# Designing an antibody Fv against a bacterial helix-turn-helix protein

The starting design is an antibody Fv with no reliably predicted position on its target, a bacterial helix-turn-helix domain-containing protein. All structures and outcomes here come from modelling, and none has been checked by experiment.

Target: MAVSPFDNYLDLVEAARILRIHPQSLRRLIKQKKIPAVLFAGKYLIERDKLEMFKANYDPRPGRKPIRRLL

Starting design: VH: EVQLVQSGAEVKKPGASVKVSCKASGYTFTDSIMSWVRQAPGQRLEWMGYIFSKSGGTKYNEKFTGRVTITRDTSASTAYMELSSLRSEDTAVYYCARDILIDVWNDEVSGGYWGQGTLVTVSS VL: DIQMTQSPSSLSASVGDRVTITCRASQDVEDQLNWYQQKPGKAPKLLLYYTDNLESGVPSRFSGSGSGTDYTLTISSLQPEDFATYFCQQVSLESFTFGGGTKVEIK

Backbone model:
């Protein structure tokens, strides 16, 4: 498979898999301004570092609560 | 105003190469991604690949791997698509189209701008 | 590679009619599907991206729906300027495959 110039980006499906949620749930989070994303050719892309930052603070369980971060 | 102006029509023989240019104006060329798409007469569109104008990084549709080369000249704000080993089935209109990474949180999503198209005819 | 099949290949309709065009992918494209309008002699114009997002400046009479392998473009009240050919495009795989198109003619 050819190497993408977007090596530091993940598409919506890949990002959702990492977060263990449905892609439509992630799309909703993007629209709610919970995680930044860009569009290219009608395709949602999320930077890897932004996704990892979001993942560190995200609780996917029902009745979620804020995750407190130390530093 | 964003404009993409492509080079003129070309007539080629099988086995030759063609290089189509796409000159951009009205925006910062290095902030964009340039895609190339072709359309044979009466046929569907085919995406060929893209180039990041700043870095020169490319991605190609595997259908064209080995025959297509996309380049750019940042000082001329121009992208190029070269297709080699031409066959009659490569007869098509070739388009360049500007894309950008559009911040989804921006209320306005400005669609891509397209060049006028370049007819390449491959005939024996 | 993903094959994209559009139906119908052409249709005739009157101004004011509701027009529906379908696009079927050979495998799940996970909503990563765009719609384009193309008029004769012109470059394509993006109408909708990611199944149902309306591109800026596109009239609200255009809408999209679908999931998995089956997707639909709807024009709620056909206007004279909607006489064109419409293409779907999947962007799930890097080949970014387009459908064969649907020509809409005004009666």
């Amino acid at each position: 498979m050819a190497v993408s110039p977007f090596d530091n980006y993940l598409d919506l499906v890949e990002a959702a898999r990492i977060l263990r949620i449905h892609p439509q749930s992630l799309r909703r989070l993007i629209k709610q301004k919970k995680i930044p994303a860009v569009l290219f050719a009608g395709k949602y892309l999320i930077e890897r570092d932004k996704l990892e930052m979001f993942k560190a603070n995200y609780d996917p369980r029902p009745g979620r609560k804020p995750i407190r971060r130390l530093l | 105003e964003v404009q993409l102006v492509q080079s003129g029509a070309e007539v080629k023989k099988p086995g030759a190469s063609v290089k189509v240019s796409c000159k951009a104006s009205g925006y910062t060329f290095t902030d964009s991604i340039m895609s190339w798409v072709r359309q044979a007469p009466g046929q569907r569109l085919e995406w060929m690949g893209y180039i990041f104008s700043k870095s020169g990084g490319t991605k190609y549709n595997e259908k064209f791997t080995g025959r297509v080369t996309i380049t750019r000249d940042t000082s001329a704000s121009t992208a190029y698509m070269e297709l080699s080993s031409l066959r009659s089935e490569d007869t098509a209109v070739y388009y360049c189209a500007r894309d950008i990474l559009i911040d989804v949180w921006n209320d306005e999503v400005s669609g891509g701008y397209w060049g006028q198209g370049t007819l390449v005819t491959v005939s024996s | 590679d993903i094959q994209m099949t559009q139906s119908p290949s052409s249709l005739s309709a009157s101004v004011g009619d509701r027009v529906t065009i379908t696009c079927r992918a050979s495998q799940d494209v996970e909503d990563q599907l765009n719609w384009y309008q193309q008029k004769p002699g012109k470059a394509p114009k993006l109408l909708l991206y990611y199944t149902d997002n309306l591109e800026s400046g596109v009239p609200s009479r255009f809408s999209g729906s679908g999931s998995g392998t089956d997707y639909t473009l709807t024009i709620s009240s056909l206007q004279p300027e909607d006489f064109a050919t419409y293409f779907c495009q999947q962007v799930s795989l890097e080949s970014f495959t387009f459908g064969g198109g649907t020509k809409v003619e005004i009666k």

Binder residues are marked VH or VL and numbered sequentially along each chain; unmarked residues belong to the target. Each step is compared with the working design, the best so far.

## 1. VH I33D with VL D31S, Y50H and S92Y

Together, VH I33D and VL D31S, Y50H and S92Y are predicted to impair binding. They alter CDR-H1 and all three light-chain loops. Neither version has a dependable placement, so contacts cannot explain the result. The starting design stays.

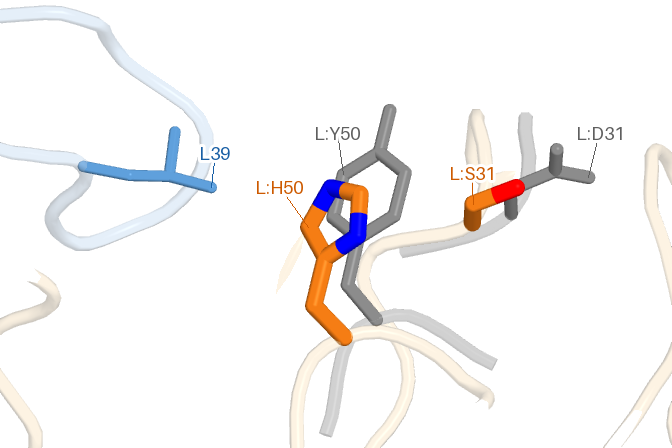
VL Y50H and D31S near target L39, with the old binder laid onto the new pose, old side chains in gray, new ones in orange and target residues in blue. Throughout, dashed lines are the polar contacts of just the one model drawn; the description keeps to bonds found in a majority of the models.

## 2. VH I100T and S110L

With VH I100T and S110L, both in CDR-H3, predicted affinity is far higher. A defined pose appears, in which VH T100 forms a backbone-to-backbone hydrogen bond with A41, while VH L110 makes no lasting contact. That bond needs no particular side chain, so the pair may act through the loop's shape. Both changes are kept.

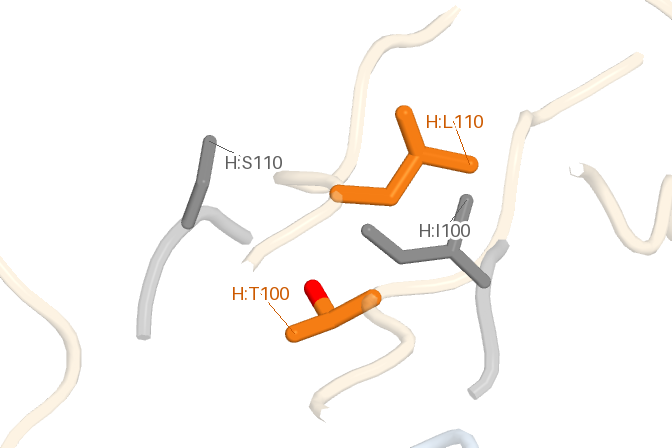
VH I100T and S110L, with the old binder laid onto the new pose and no target residue near enough to draw.

## 3. VH I33Y and VL Q32N

The variant with VH I33Y and VL Q32N is expected to be a much weaker binder. Previously, VH I33 rests against F6 and F40, and VL Q32 hydrogen-bonds to K43. Afterwards the pose is uncertain. Tyrosine may be too bulky beside the phenylalanines, but the changes are not tested separately. Both are dropped.

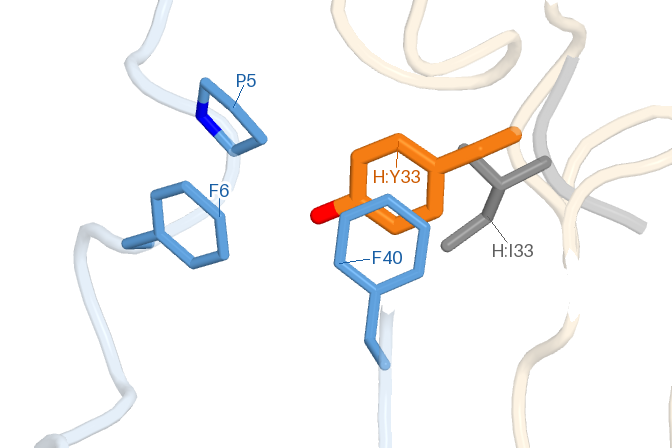
VH I33Y with target P5, F6 and F40.

## 4. VH F52M and L101Q

The calculation disfavors VH F52M with L101Q. In CDR-H2, VH M52 trades the phenylalanine's contacts with P5 and F6 for Y9. In CDR-H3, VH Q101 keeps the leucine's contact with F40 but loses V38. A polar amide plausibly suits this hydrophobic patch less well, though either change could be responsible. Neither is retained.

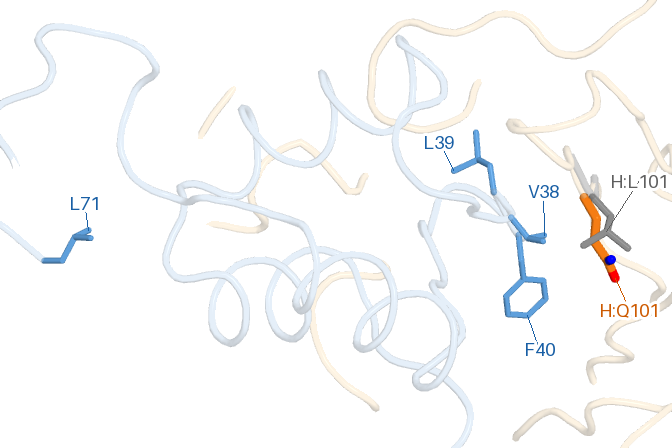
VH L101Q with target V38, L39, F40 and L71.

## 5. VH F52L

VH F52L alone is predicted to improve binding. Leucine lies against P5 and F6 just as phenylalanine does, so an aromatic ring appears unnecessary. The unchanged partners do not explain the gain, although a smaller branched side chain may fit more easily. VH L52 joins the working design.

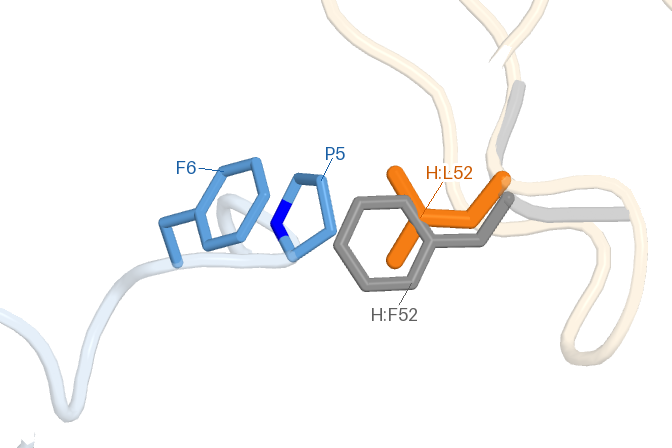
VH F52L with target P5 and F6.

## 6. VH G57A with VL V29I, E30D and Q32N

Combining VH G57A with VL V29I, E30D and Q32N is computed to be favorable. The pose shifts, and in CDR-L1, VL D30 forms a salt bridge with helix residue R27, where glutamate lay against V13. VL N32 gives up the hydrogen bond to K43 and only grazes L39 and G42. VH A57 loses glycine's faint contact with P5, and VL position 29 stays off the target.

Elsewhere, VH K54 reaches D7, VH L101 reaches F6 and VH V104 reaches V38, while VH Y50 leaves P5 and F6 and VH T100 loses its bond to A41. The salt bridge may contribute, but no change is isolated. All four carry forward, which also shows that VL Q32N, seen in step 3, is tolerable in this setting.

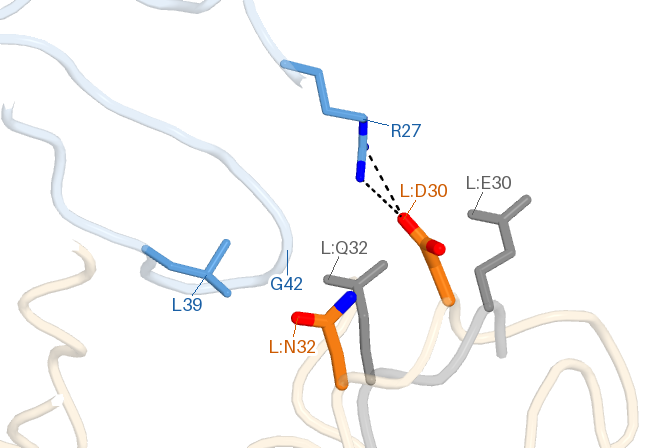
VL Q32N and E30D with target R27, L39 and G42, the old binder laid onto the new pose.

## 7. VH I102V and VL D30P

Predicted affinity is lower with VH I102V and VL D30P. The shorter VH V102 retains the backbone hydrogen bond with strand residue L39 but no longer packs against it. VL P30, lacking a charge, exchanges the R27 salt bridge for contact with V13. The pose moves, and VL Y50 also leaves L39. New CDR-H3 contacts with Y9, I35 and L39 apparently do not compensate, and the pair is discarded.

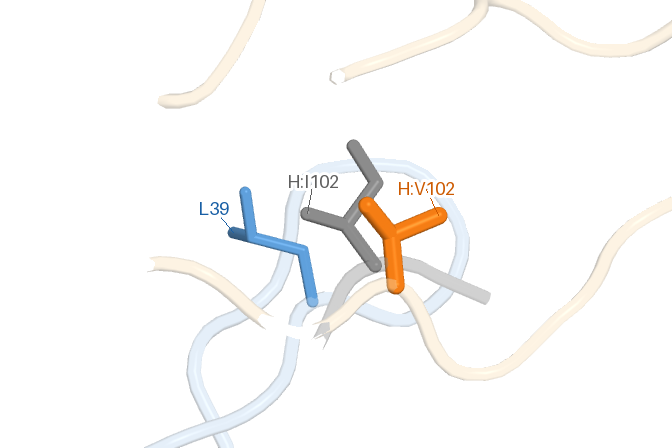
VH I102V with target L39.

## 8. VH D31L and VL Y50N

VH D31L with VL Y50N leaves predicted affinity about the same. VH L31 brushes P5, where aspartate had no stable contact. In CDR-L2, VL N50 only skims L39, which the tyrosine packed against, and VH K54 loses D7. These contacts may matter little, or the effects may cancel. The working design is unchanged.

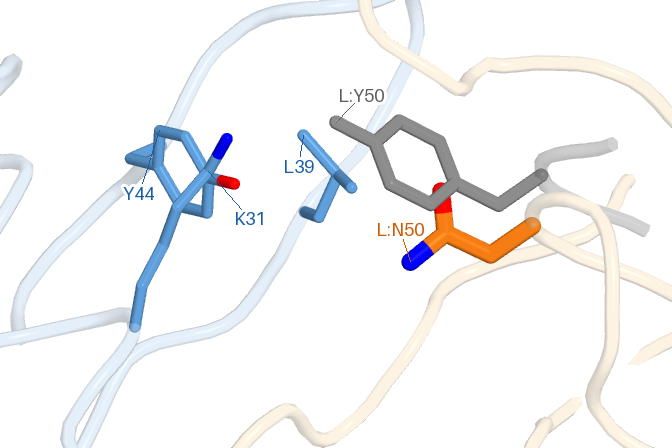
VL Y50N with target K31, L39 and Y44.

## 9. VL N53K and V91M

Introducing VL N53K and V91M is expected to give a stronger binder. In CDR-L3, VL M91 preserves valine's backbone hydrogen bond with G42 and also reaches F40, while VH L101 leaves F40 and VH L52 leaves P5. Methionine's long, flexible side chain is well suited to an aromatic face. VL position 53 has no steady contact before or after, but an indirect effect remains possible. Both are adopted.

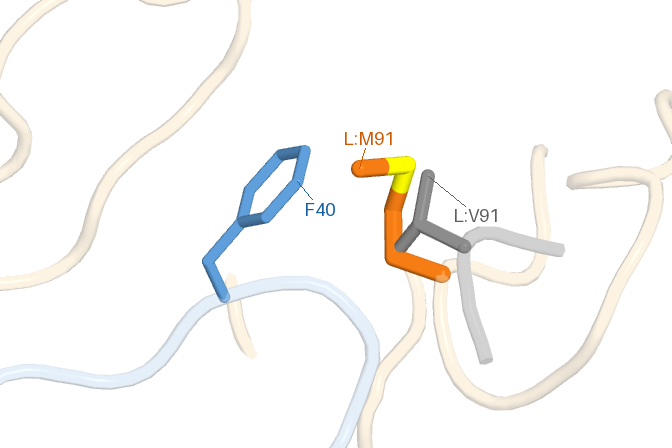
VL V91M with target F40.

## 10. VH D31Q and VL N32R

VH D31Q and VL N32R are strongly disfavored by the calculation. In the current working design, VH D31 contacts V3 and hydrogen-bonds to the S4 backbone; glutamine merely brushes F6. VL R32 presses more closely on L39 and G42 and bonds to the G42 backbone, but brings positive charge near R27. VL M91 also loses F40. Repulsion and lost contacts may outweigh the gains, which include a salt bridge from VL D30 to K31. Neither change is kept.

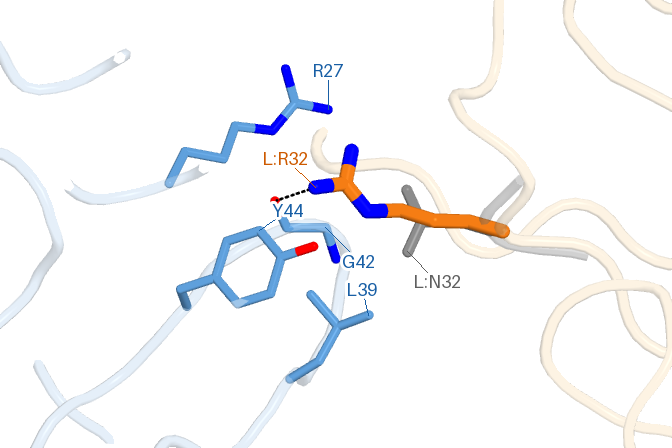
VL N32R with target R27, L39, G42 and Y44.

## 11. VL F96N

On its own, VL F96N is predicted to impair binding severely. The CDR-L3 phenylalanine covers A41, whereas the small, polar asparagine makes no lasting contact. The pose shifts toward VH contacts with P5 and F6, and the light chain loses its links to R27, L39 and G42. The ring therefore seems to hold the light chain in place, and it stays.

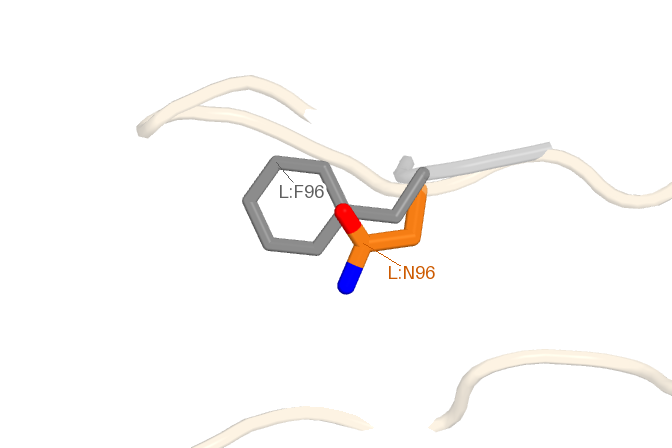
VL F96N, with the old binder laid onto the new pose and no target residue near enough to draw.

## 12. VH Y50F

VH Y50F is computed to be unfavorable. Both rings lie against F40, and VH L52 even regains P5, so the contacts offer no explanation. The hydroxyl is the only chemical difference and may help support the CDR-H2 region. Tyrosine is retained.

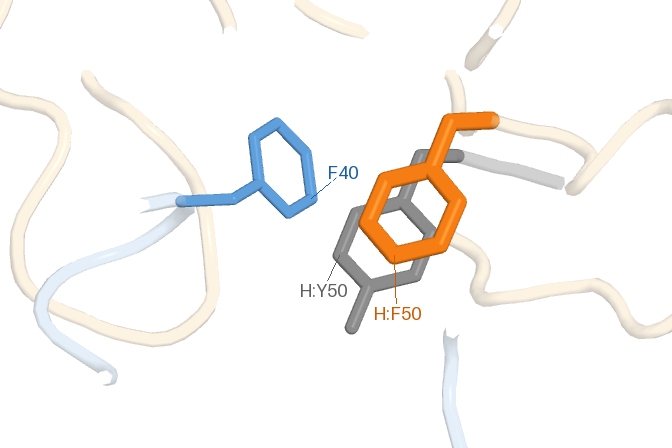
VH Y50F with target F40.

## 13. VH I33L, L101P and V104E with VL F96L

Predicted affinity is far lower for VH I33L, L101P and V104E with VL F96L, and the pose becomes unreliable. Beforehand, VH I33 contacts F6 and F40, VH L101 contacts F6 and V38, and VL F96 covers A41. VH V104 nestles among I30, A37, V38 and Y44, with a backbone hydrogen bond to A37. Glutamate could be costly in that hydrophobic site, and proline could distort CDR-H3, but the causes cannot be separated. All four are dropped.

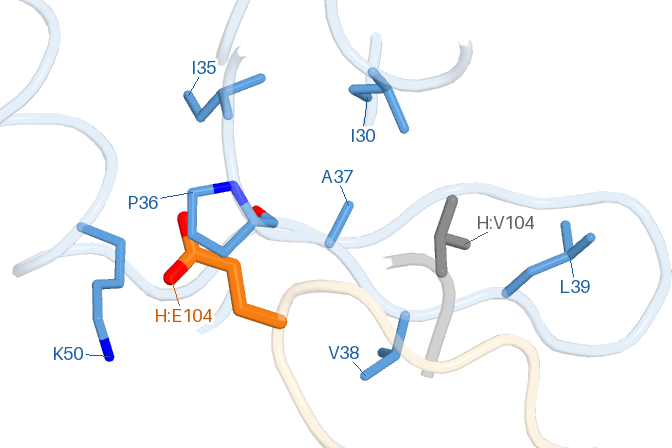
VH V104E with target I30, I35, P36, A37, V38, L39 and K50, the variant laid onto the earlier pose.

## 14. VL S92A

VL S92A is computed to be roughly neutral. Serine and alanine both make only glancing contact with A41 and G42, suggesting that the hydroxyl contributes little. New contacts of VH L52 with P5 and VL E94 with A41 bring no clear benefit, and serine stays.

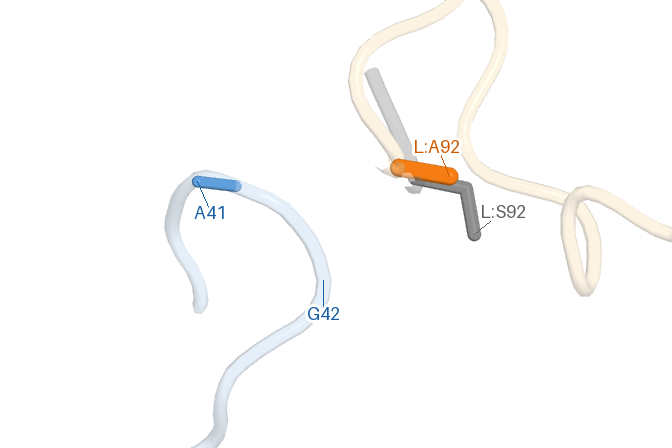
VL S92A with target A41 and G42.

## 15. VH L101F and VL D30Y

With VH L101F and VL D30Y, the Fv is expected to be a far weaker binder. VH F101 adds Y9 and F40 to leucine's contacts with F6 and V38, but VL Y30 loses the R27 salt bridge and finds no steady partner. As in step 7, removing this aspartate accompanies a predicted loss, though crowding by the new phenylalanine may also contribute. The pair is set aside.

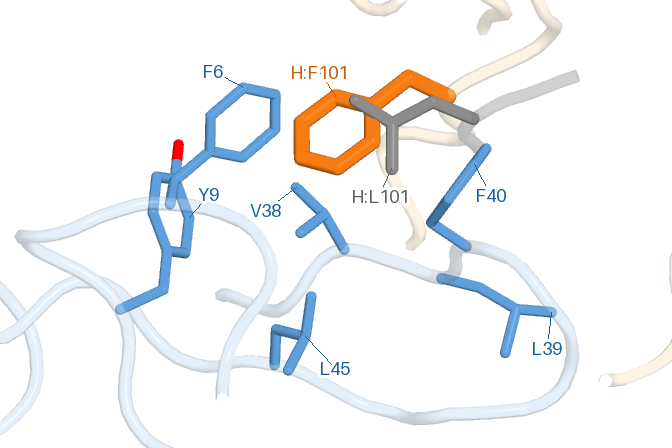
VH L101F with target F6, Y9, V38, L39, F40 and L45.

## The resulting design

The best design is the one from step 9, carrying VH F52L, G57A, I100T and S110L with VL V29I, E30D, Q32N, N53K and V91M. Its interface is confidently modelled, and its predicted affinity is far higher than at the start.

Final design: VH: EVQLVQSGAEVKKPGASVKVSCKASGYTFTDSIMSWVRQAPGQRLEWMGYILSKSGATKYNEKFTGRVTITRDTSASTAYMELSSLRSEDTAVYYCARDTLIDVWNDEVLGGYWGQGTLVTVSS VL: DIQMTQSPSSLSASVGDRVTITCRASQDIDDNLNWYQQKPGKAPKLLLYYTDKLESGVPSRFSGSGSGTDYTLTISSLQPEDFATYFCQQMSLESFTFGGGTKVEIK

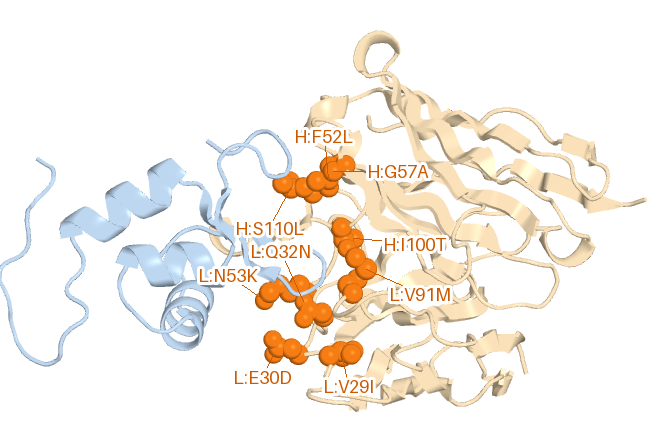
The final complex, with the target in pale blue, the binder in pale orange and side chains that differ from the start as orange spheres.

## What this target wants from a binder

The predictions favor hydrophobic cover for F6, V38 and F40, supplied by VH I33, Y50, L52 and L101 and VL M91. Single changes support leucine over phenylalanine at VH 52, tyrosine over phenylalanine at VH 50, and phenylalanine over asparagine at VL 96, against A41.

Backbone hydrogen bonds join VH V104 to A37, VH I102 to L39 and VL M91 to G42. The favored design has branched hydrophobic side chains at VH 102 and 104, with VH W105 lying along K33 to P36. Complementary charges surround this core: VL D30 with R27, VH D107 with K33 and VH K54 with D7. VH D31 bonds to the S4 backbone.

The calculations argue against losing the acid at VL 30, placing positive charge near R27, or putting polar residues into the hydrophobic core, although most of this evidence comes from combined changes. Larger side chains and extra contacts do not by themselves raise predicted affinity.